# Binding a peptidyl-prolyl isomerase: variants and worked answers

The target is a peptidyl-prolyl cis-trans isomerase from unclassified Alistipes, and the sequence shown may be one domain of it. Enzymes of this kind speed the cis-trans flipping of peptide bonds before proline. The binder is a minibinder of 81 residues.

Target sequence: MYILVLAAAFGGCKDDETYLDKQRTSFESYLSRMDFSYTTPNGVYRYVANADREGYDREVPVEYGDSVSFDFAAYLFSSSIGALYYTNVKEWIPAKDLEVLNPEYWDFSTRRIKLGSASLVKGLEYGLVNSRQNDSLLLFMTSDLVYGTENMGVVNPDQPVVWAVKIKKVVKP

Starting binder sequence: MTREELLKKIAEALVSDYDSEGLDDAPEIVIYIKRKFGVDIDVFDAIPLAAALPDLKDDPNKKEKIKIIVKSLENYDFERR

A model of the two together, with the target as the first chain:
């Protein structure tokens, strides 16, 4: 039972980090082309699109234990933002796609979560902590921070994604 | 130029250029509008534009869709930067 040891000796960890590094490089290339400033909390690439816009009260921070209400759109990513694969906002779906959606799988309610629950996508958790109420976020997630090697239908294994997240309300415990 | 004329020019340019300029996502649309018209819109206001533009290419109701884009843009504060 030593085949596992030989696989590790061939740098399985290096191969895993190599493909993730390519994903990170693609995020950085895209963000640089857009001239978007970003931070990388716990490896999620976070851009706050409205940080410098007026009319947004962004004083309430998101912290672990808070109830966070948000709207979102989830996109595939390769070298740029690709196909939308889920959203809770009907107006963000192309009209032709909206007409053929399976209503059993599409929930158009604003999401509410308790930050730190075990059920969150890790990239979302990392992107929300220390964000602020009313933030308009783009969260670029390497595949290991979202679905990893799982096949989610339209989301293939090892697929990086981008979530557009609008934080609506932060309620302290 | 009046605000109405500007909004119409923005909407017409988006419909004309989305394919050739690679306006495939909301950030690309924001950058394009800022570059071409000096108008700075919220990335999240561009999300529904990004959803609508590819559907207009062969749409027999293109005139109506341009009107919808103009109406959506009327709600944005272009002069806030």
């Amino acid at each position: 039972m030593y085949i596992l040891v030989l696989a590790a000796a061939f740098g399985g960890c290096k191969d895993d980090e190599t493909y993730l590094d390519k994903q990170r490089t693609s995020f950085e290339s895209y963000l640089s082309r857009m001239d978007f400033s970003y931070t990388t909390p716990n490896g999620v690439y976070r851009y706050v699109a409205n940080a410098d816009r007026e009319g947004y009260d962004r004083e309430v921070p998101v912290e672990y234990g808070d109830s966070v209400s948000f709207d979102f759109a989830a996109y595939l990513f390769s070298s740029s933002i690709g196909a939308l694969y889920y959203t809770n906002v009907k107006e963000w779906i192309p009209a032709k796609d909206l007409e053929v959606l399976n209503p059993e799988y599409w929930d158009f309610s604003t999401r509410r979560i308790k930050l730190g629950s075990a059920s969150l996508v890790k990239g979302l958790e990392y992107g929300l902590v220390n964000s602020r109420q009313n933030d308009s976020l783009l969260l670029f997630m390497t595949s290991d921070l979202v679905y990893g090697t799982e096949n989610m239908g339209v989301v293939n294994p090892d697929q990086p994604v981008v979530w557009a997240v609008k934080i609506k309300k932060v309620v302290k415990p | 130029m009046t605000r109405e004329e500007l909004l119409k020019k923005i909407a017409e340019a988006l419909v004309s250029d989305y394919d050739s300029e690679g306006l495939d996502d909301a950030p690309e649309i924001v950058i394009y509008i800022k570059r071409k018209f000096g108008v700075d819109i919220d990335v999240f206001d561009a999300i529904p534009l990004a959803a609508a533009l590819p559907d207009l290419k062969d749409d027999p109701n293109k005139k109506e869709k341009i009107k919808i884009i103009v109406k959506s843009l009327e709600n944005y504060d272009f002069e806030r930067r």

None of these binders has been made or assayed; structures and binding outcomes alike are computed.

The target's site mixes greasy and charged surface. Tyr30, Met34, Phe36 and Ile81 form one nonpolar patch, with Arg33 nearby. Trp92, Phe72, Ala164 and Val165 offer another, beside Asp71, Ser136 and Lys166. Arg53 sits in a loop. In the starting binder, helix 2 brings Pro27, Glu28 and Ile31 to the first patch, helix 3 brings Phe44, Ile47, Pro48 and Ala51 to Trp92, and the loop between them holds Asp40 and Asp42 near Arg53.

Each variant is compared with the reference, the best design so far, which is replaced only when a variant is predicted to beat it.

## 1. Position 44, helix 3

Q: Phe44 of the binder lies against the target's Trp92, Ser136, Leu137, Ala164, Val165 and Lys166. What is tryptophan in place of Phe44 likely to do to binding?

A: Likely enhance it, by the prediction. Trp44 keeps Trp92, Ala164, Val165 and Lys166 and adds Asp71 and Phe72, while Asp42 of the binder gains a hydrogen bond to Ser136. The salt bridge from Asp40 to Arg53 is lost. A plausible reason is that the larger aromatic side chain covers more of this mostly nonpolar surface. Trp44 joins the reference.

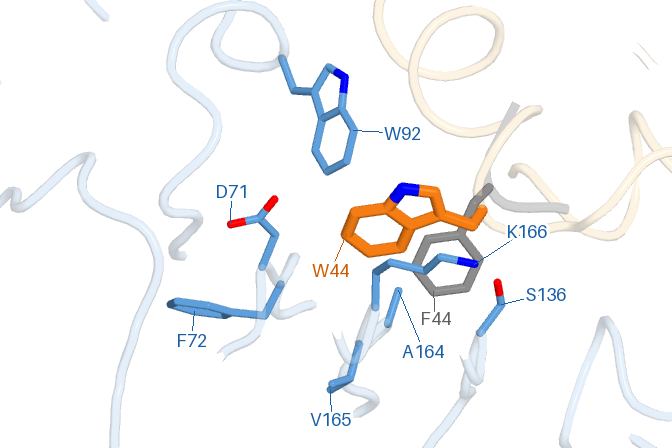
Tryptophan (orange) in place of Phe44 (gray), with target residues Asp71, Phe72, Trp92, Ser136, Ala164, Val165 and Lys166 in blue. These views use one predicted model apiece and draw its polar contacts as dashes; a bond that most other predictions lack is treated as absent in the text.

## 2. Acids traded for acids, and a lysine

Q: Four edits come together: aspartate in place of Glu28, glutamate in place of Asp40, glutamate in place of Asp42, and lysine in place of Asp77. Glu28 rests on the target's Met34, Asp40 makes a backbone hydrogen bond to Arg53, Asp42 hydrogen-bonds to Ser136, and Asp77 is only marginally near Arg53. I'd be very thankful if you could tell me whether this variant loses or gains affinity relative to the reference.

A: It loses affinity, by a large predicted margin. The model settles on no reliable placement, so there are no new contacts to read. Three edits keep the negative charge and change only side-chain length, so length may matter here, but the four cannot be separated. The reference stays.

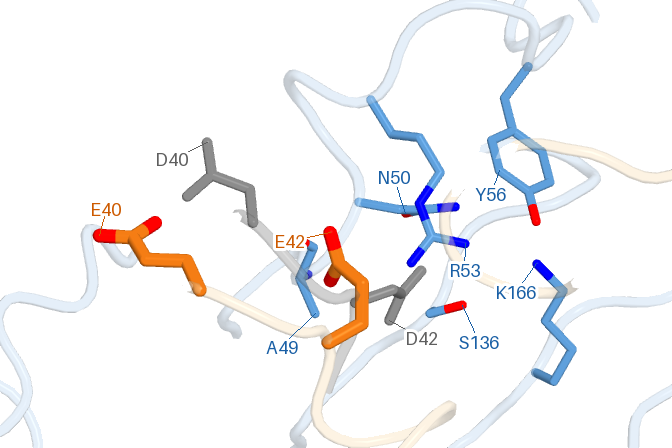
Glutamate in place of Asp40 and of Asp42, with target residues Ala49, Asn50, Arg53, Tyr56, Ser136 and Lys166.

## 3. Position 48, helix 3

Q: Pro48 of the binder packs against the target's Trp92. Does the variant with valine in place of Pro48 represent an improvement in binding to the target?

A: No, a regression, and a large one as predicted. This single edit leaves the complex without a trustworthy modelled pose. Valine is also nonpolar, so greasiness alone doesn't explain the loss. Proline's ring ties its side chain to its own backbone and stiffens the chain, which valine cannot copy; that may be what is missed. Pro48 stays.

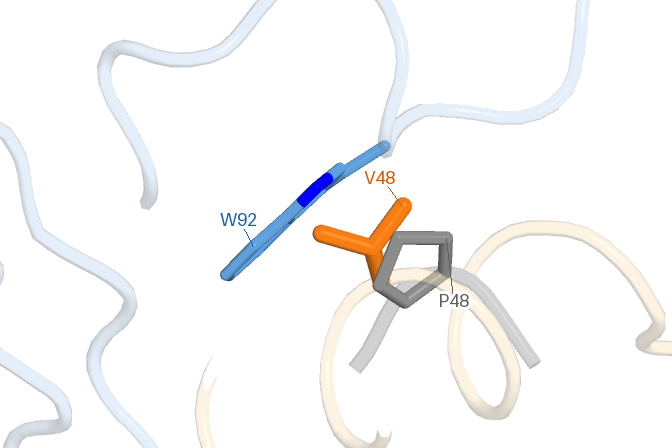
Valine in place of Pro48, with target residue Trp92.

## 4. Four edits away from the interface

Q: Tyrosine replaces Lys8 in helix 1, leucine replaces Ile33 in helix 2, and in helix 4 tyrosine replaces Lys62 and isoleucine replaces Val70. None of the four old residues holds a steady contact with the target. Would these edits strengthen how the binder grips the target?

A: Yes, the prediction is that they strengthen binding. The new residues don't touch the target either, so any benefit is indirect. Elsewhere, Asp40 regains its salt bridge with Arg53, Ile41 adds a backbone hydrogen bond to Arg53, and Asp42 packs on that same arginine. Asp25 loses Ile81, and Tyr76 loses a hydrogen bond to Arg53. Which edit matters is unknown. All four are carried forward.

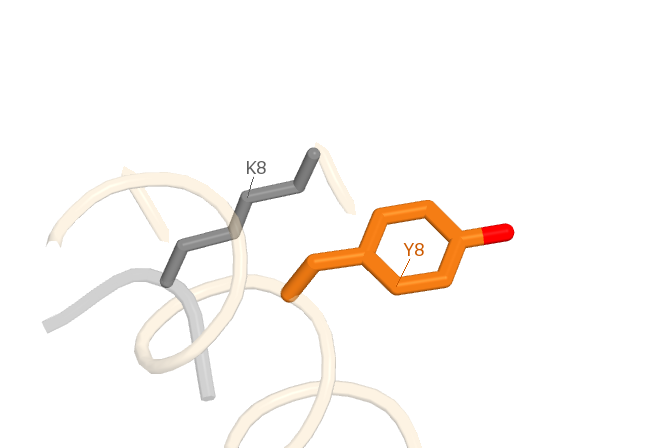
Tyrosine in place of Lys8, with no target residue close enough to be drawn.

## 5. Position 31, with three distant edits

Q: Leucine replaces Ile31 in helix 2, where the old residue packs on the target's Met34. Alongside it come glutamate in place of Lys9, isoleucine in place of Leu49 and lysine in place of Arg80, at positions with no steady target contact. Is this variant a weaker or stronger partner for the target?

A: Stronger, it appears from the prediction. Leu31 still packs on Met34, the other three new residues stay clear of the target, and Asp25 regains its packing on Ile81. These contacts barely differ from before, so they don't explain the gain, and no one edit can claim it. All four enter the reference.

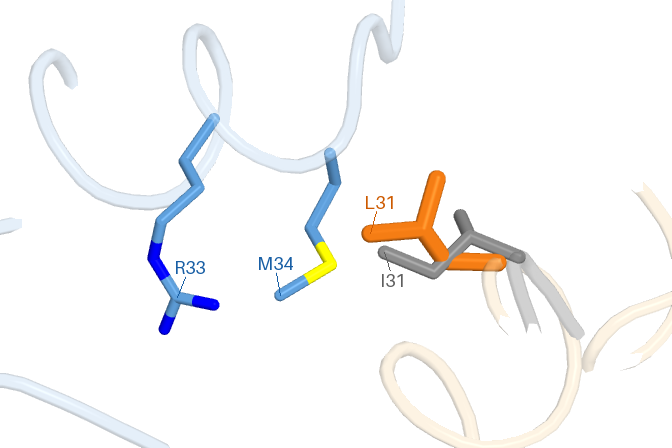
Leucine in place of Ile31, with target residues Arg33 and Met34.

## 6. Four edits from position 41 to 51

Q: Tyrosine replaces Ile41, threonine replaces Trp44, isoleucine replaces Pro48 and methionine replaces Ala51. Ile41 makes a backbone hydrogen bond to the target's Arg53; Trp44 covers Asp71, Phe72, Trp92, Ala164, Val165 and Lys166; Pro48 and Ala51 both pack on Trp92. Would these edits be a step backward for this binder?

A: Yes, binding is predicted to worsen greatly, and no dependable pose remains. Threonine is small and has no aromatic ring, so it probably can't cover the surface Trp44 did. The other edits may share the blame. The reference is unchanged.

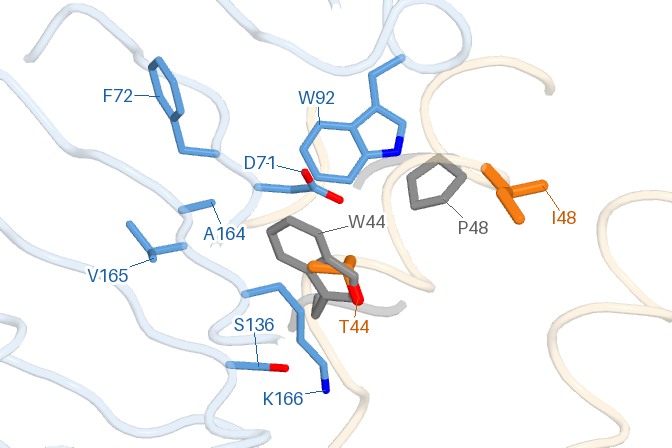
Threonine in place of Trp44 and isoleucine in place of Pro48, with target residues Asp71, Phe72, Trp92, Ser136, Ala164, Val165 and Lys166.

## 7. The loop before helix 3, plus position 48

Q: Glutamate replaces Asp40, threonine replaces Ile41, glutamine replaces Asp42 and serine replaces Pro48. Asp40 holds Arg53 of the target by a salt bridge and a backbone hydrogen bond, Ile41 adds another backbone hydrogen bond to it, Asp42 packs on Arg53 and hydrogen-bonds to Ser136, and Pro48 packs on Trp92. What are these edits likely to do to binding?

A: Likely diminish it, and by a lot, according to the prediction. The modelled complex is too uncertain to give contacts. Serine lacks proline's ring, as valine did when it failed here alone, so position 48 is one suspect among four. The reference stands.

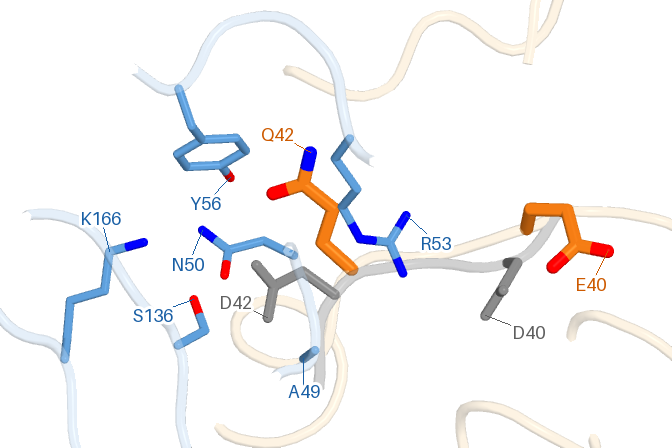
Glutamate in place of Asp40 and glutamine in place of Asp42, laid onto the earlier design's pose, with target residues Ala49, Asn50, Arg53, Tyr56, Ser136 and Lys166.

## 8. Position 27 and three others

Q: Alanine replaces Pro27, leucine replaces Ile41, serine replaces Asp42 and valine replaces Pro48. Pro27, in helix 2, packs on the target's Tyr30, Met34, Phe36 and Ile81; the other three old residues contact Arg53, Arg53 with Ser136, and Trp92 respectively. I'd be very thankful if you could tell me whether this variant loses or gains affinity relative to the reference.

A: It loses affinity, with a large predicted drop and no clear pose. Valine at 48 was damaging by itself in an earlier reference, so it may account for much of this. What alanine at 27 does alone remains open. Nothing is carried forward.

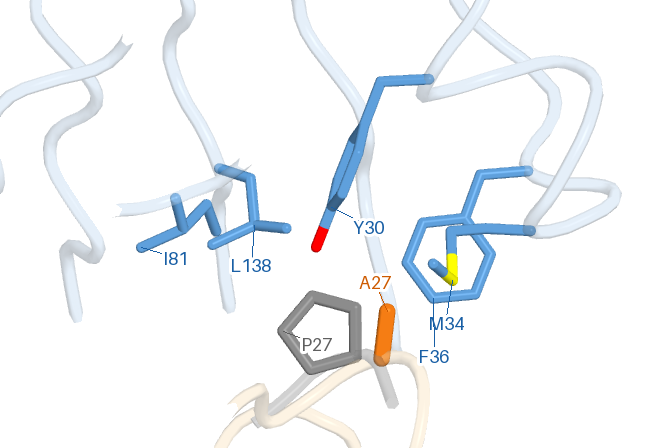
Alanine in place of Pro27, laid onto the earlier design's pose, with target residues Tyr30, Met34, Phe36, Ile81 and Leu138.

## 9. A charge at position 44

Q: Histidine replaces Leu31, leucine replaces Asp40, glutamate replaces Trp44 and tyrosine replaces Ala51. Leu31 packs on the target's Met34, Asp40 holds Arg53, Trp44 spans the surface from Asp71 to Lys166, and Ala51 packs on Trp92. Does this variant represent an improvement in binding to the target?

A: No, a regression is predicted, plain but not among the most severe. Here the pose can be read. Glu44 gains a salt bridge with Lys166 and a hydrogen bond to Ser136, but loses Asp71, Phe72, Ala164 and Val165. Tyr51 reaches Ile93, Pro94 and the backbone of Glu91, and His31 still meets Met34. Leu40 keeps only its backbone hydrogen bond to Arg53. The new polar contacts probably don't repay the lost aromatic cover and the lost charge pairing. The reference remains.

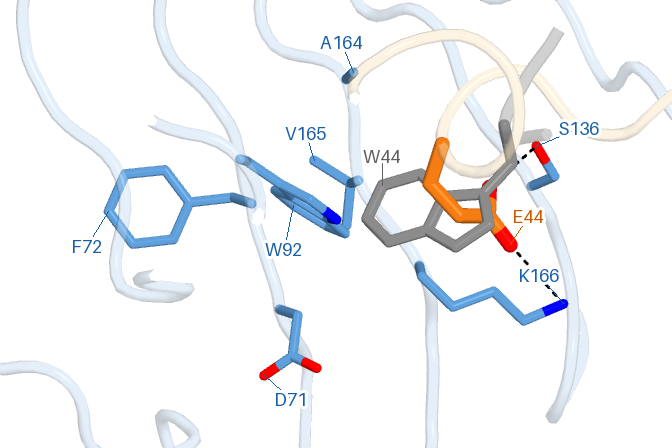
Glutamate in place of Trp44, with target residues Asp71, Phe72, Trp92, Ser136, Ala164, Val165 and Lys166.

## 10. Position 42 alone

Q: Asp42, in the loop before helix 3, packs on the target's Arg53 and hydrogen-bonds to Ser136. Would proline in place of Asp42 strengthen how the binder grips the target?

A: No, it weakens the grip severely in the prediction, and the pose becomes unreliable. Proline's side chain has no charge and can't hydrogen-bond, so it can't replace what aspartate offers Arg53 and Ser136; that is the likely reason. Asp42 stays.

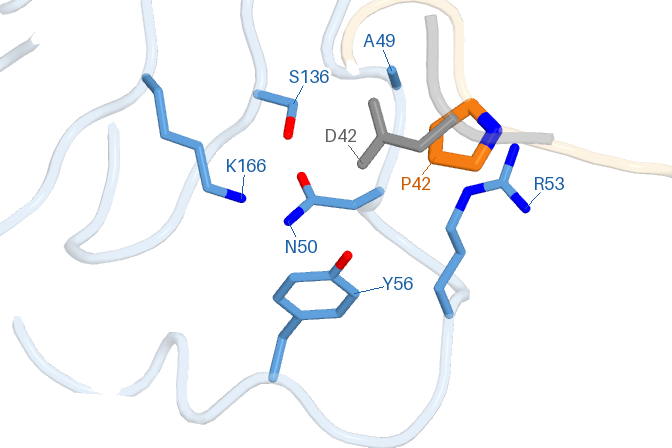
Proline in place of Asp42, laid onto the earlier design's pose, with target residues Ala49, Asn50, Arg53, Tyr56, Ser136 and Lys166.

## 11. Position 25 and three others

Q: Valine replaces Asp25, threonine replaces Ile41, isoleucine replaces Val43 and methionine replaces Pro48. Asp25 hydrogen-bonds to the target's Tyr30 and packs on Ile81, Ile41 bonds to Arg53 through its backbone, Val43 packs on Ala49 and Leu138, and Pro48 packs on Trp92. Is this variant a weaker or stronger partner for the target?

A: Weaker, it appears, and by a wide predicted margin, with no pose worth interpreting. Valine can't make the side-chain hydrogen bond that Asp25 gives Tyr30, which may contribute, though the edits can't be told apart. The reference holds.

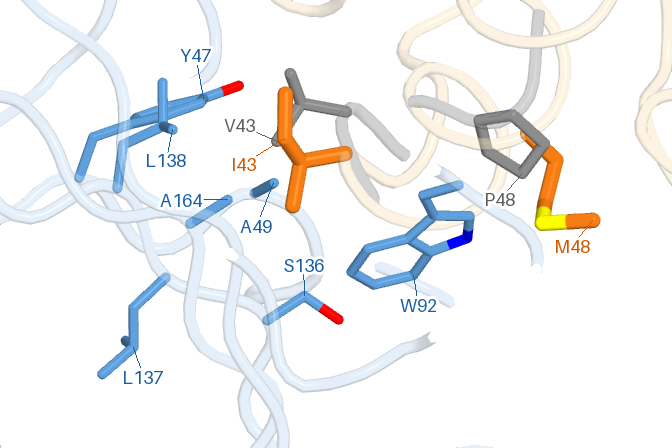
Isoleucine in place of Val43 and methionine in place of Pro48, with target residues Tyr47, Ala49, Trp92, Ser136, Leu137, Leu138 and Ala164.

## 12. A reversed charge at position 28

Q: Arginine replaces Glu28, histidine replaces Leu31, isoleucine replaces Val43 and leucine replaces Ile47. Glu28 forms a salt bridge with the target's Arg33 and packs on Met34, where Leu31 also sits; Val43 packs on Ala49 and Leu138, and Ile47 on Trp92. Would these edits be a step backward for this binder?

A: Yes, binding is predicted to worsen greatly. Arg28 still packs on Met34 but now sits near Arg33, and two positive charges repel, a likely part of the cost. His31 adds a hydrogen bond to the backbone of Met34, Ile43 keeps its contacts, and Leu47 adds Tyr75. Asp25 loses Ile81, Asp42 loses its packing on Arg53, and Ala51 loses Trp92. The reference is kept.

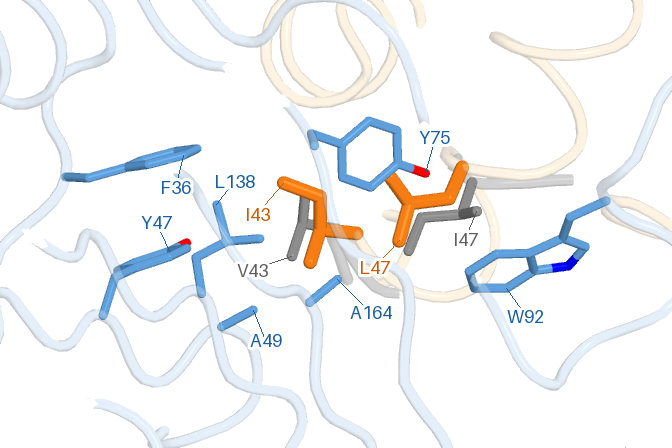
Isoleucine in place of Val43 and leucine in place of Ile47, with target residues Phe36, Tyr47, Ala49, Tyr75, Trp92, Leu138 and Ala164.

## 13. Position 47 alone

Q: Ile47, in helix 3, packs on the target's Trp92. What is leucine in place of Ile47 likely to do to binding?

A: Likely diminish it, with a large predicted loss. Yet Leu47 keeps Trp92 and adds Tyr75 and Ala164, and Val43 gains Phe36. The contacts don't explain the result; they show only that more contacts need not mean better predicted binding. Ile47 stays.

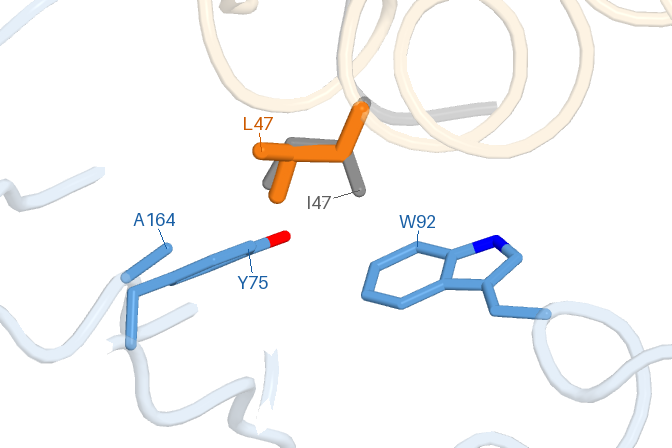
Leucine in place of Ile47, with target residues Tyr75, Trp92 and Ala164.

## 14. A lysine facing Arg53

Q: Glutamine replaces Glu28, lysine replaces Asp40, tryptophan replaces Ile41 and serine replaces Trp44. Glu28 pairs with the target's Arg33, Asp40 pairs with Arg53, Ile41 bonds to Arg53 through its backbone, and Trp44 covers the surface around Phe72 and Trp92. I'd be very thankful if you could tell me whether this variant loses or gains affinity relative to the reference.

A: It loses affinity, heavily, in the prediction, and the pose can't be trusted. Lysine puts a positive charge where a negative one met Arg53, so repulsion is a likely contributor, but not a proven one in this mixture. No edit is kept.

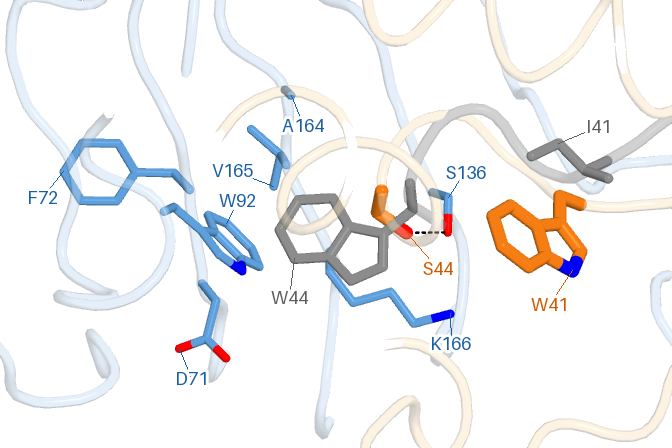
Serine in place of Trp44 and tryptophan in place of Ile41, with target residues Asp71, Phe72, Trp92, Ser136, Ala164, Val165 and Lys166.

## 15. Glycine at position 44

Q: Leucine replaces Arg3, isoleucine replaces Leu31, isoleucine replaces Leu33 and glycine replaces Trp44. Arg3 and Leu33 hold no steady target contact, Leu31 packs on the target's Met34, and Trp44 packs on Asp71, Phe72, Trp92, Ala164, Val165 and Lys166. Does this variant represent an improvement in binding to the target?

A: No, a regression, again large as predicted, and without a confident placement. Glycine has no side chain to cover the surface Trp44 filled, the likeliest reason, though three other edits came with it. The reference is unchanged.

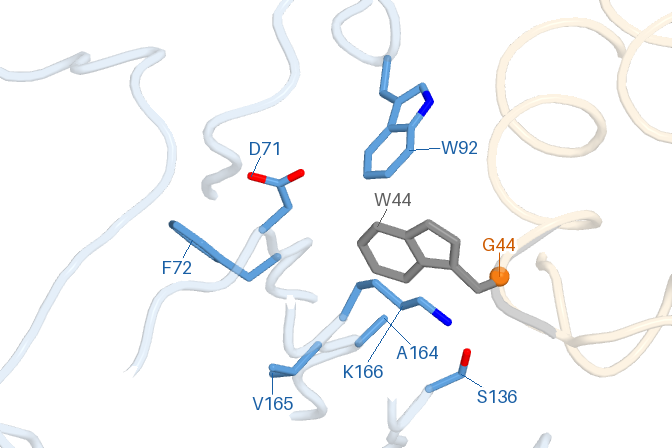
Glycine in place of Trp44, laid onto the earlier design's pose, with target residues Asp71, Phe72, Trp92, Ser136, Ala164, Val165 and Lys166.

## The best design

The best design is the variant from section 5. It carries Trp44, then Tyr8, Leu33, Tyr62 and Ile70, then Glu9, Leu31, Ile49 and Lys80. It is predicted to bind far better than the starting design, and its modelled interface is confident.

Final binder sequence: MTREELLYEIAEALVSDYDSEGLDDAPEIVLYLKRKFGVDIDVWDAIPIAAALPDLKDDPNYKEKIKIIIKSLENYDFEKR

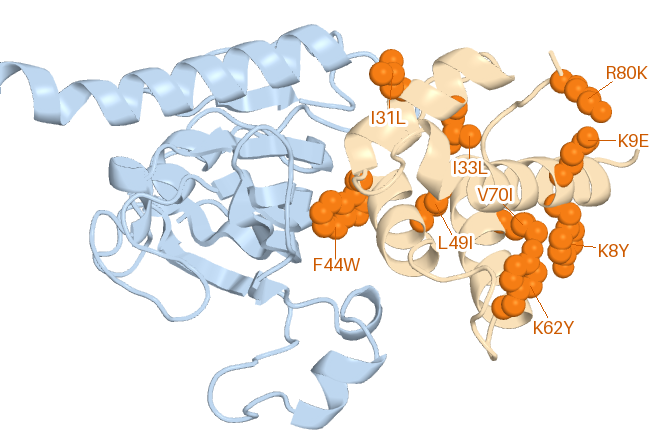
The whole final complex, target pale blue and binder pale orange, with side chains that differ from the start as orange spheres.

## What this target wants from a binder

The predictions favor a broad aromatic residue at position 44, against Phe72, Trp92, Ala164 and Val165. Tryptophan beat phenylalanine in a clean comparison; threonine, serine, glycine and glutamate all came in losing variants, though never alone.

Helix 3 also seems exacting. Proline at 48 is favored: valine failed alone, and isoleucine, serine and methionine failed in company. At 47, isoleucine is favored over leucine, for reasons the contacts don't show.

Near Arg53, the predictions favor aspartate at 42, where proline alone was costly. Aspartate at 40 also looks worth keeping, since glutamate, leucine and lysine appeared only in losing mixtures. Glutamate at 28 suits Arg33, and a positive charge there is best avoided. Asp25 and Pro27 serve the patch around Tyr30 and Ile81, but their replacements were never tested alone. Position 31 calls for a nonpolar side chain over Met34.

Finally, edits that never touch the target came with two predicted gains, so the rest of the binder deserves attention too, even though no single edit there can be credited.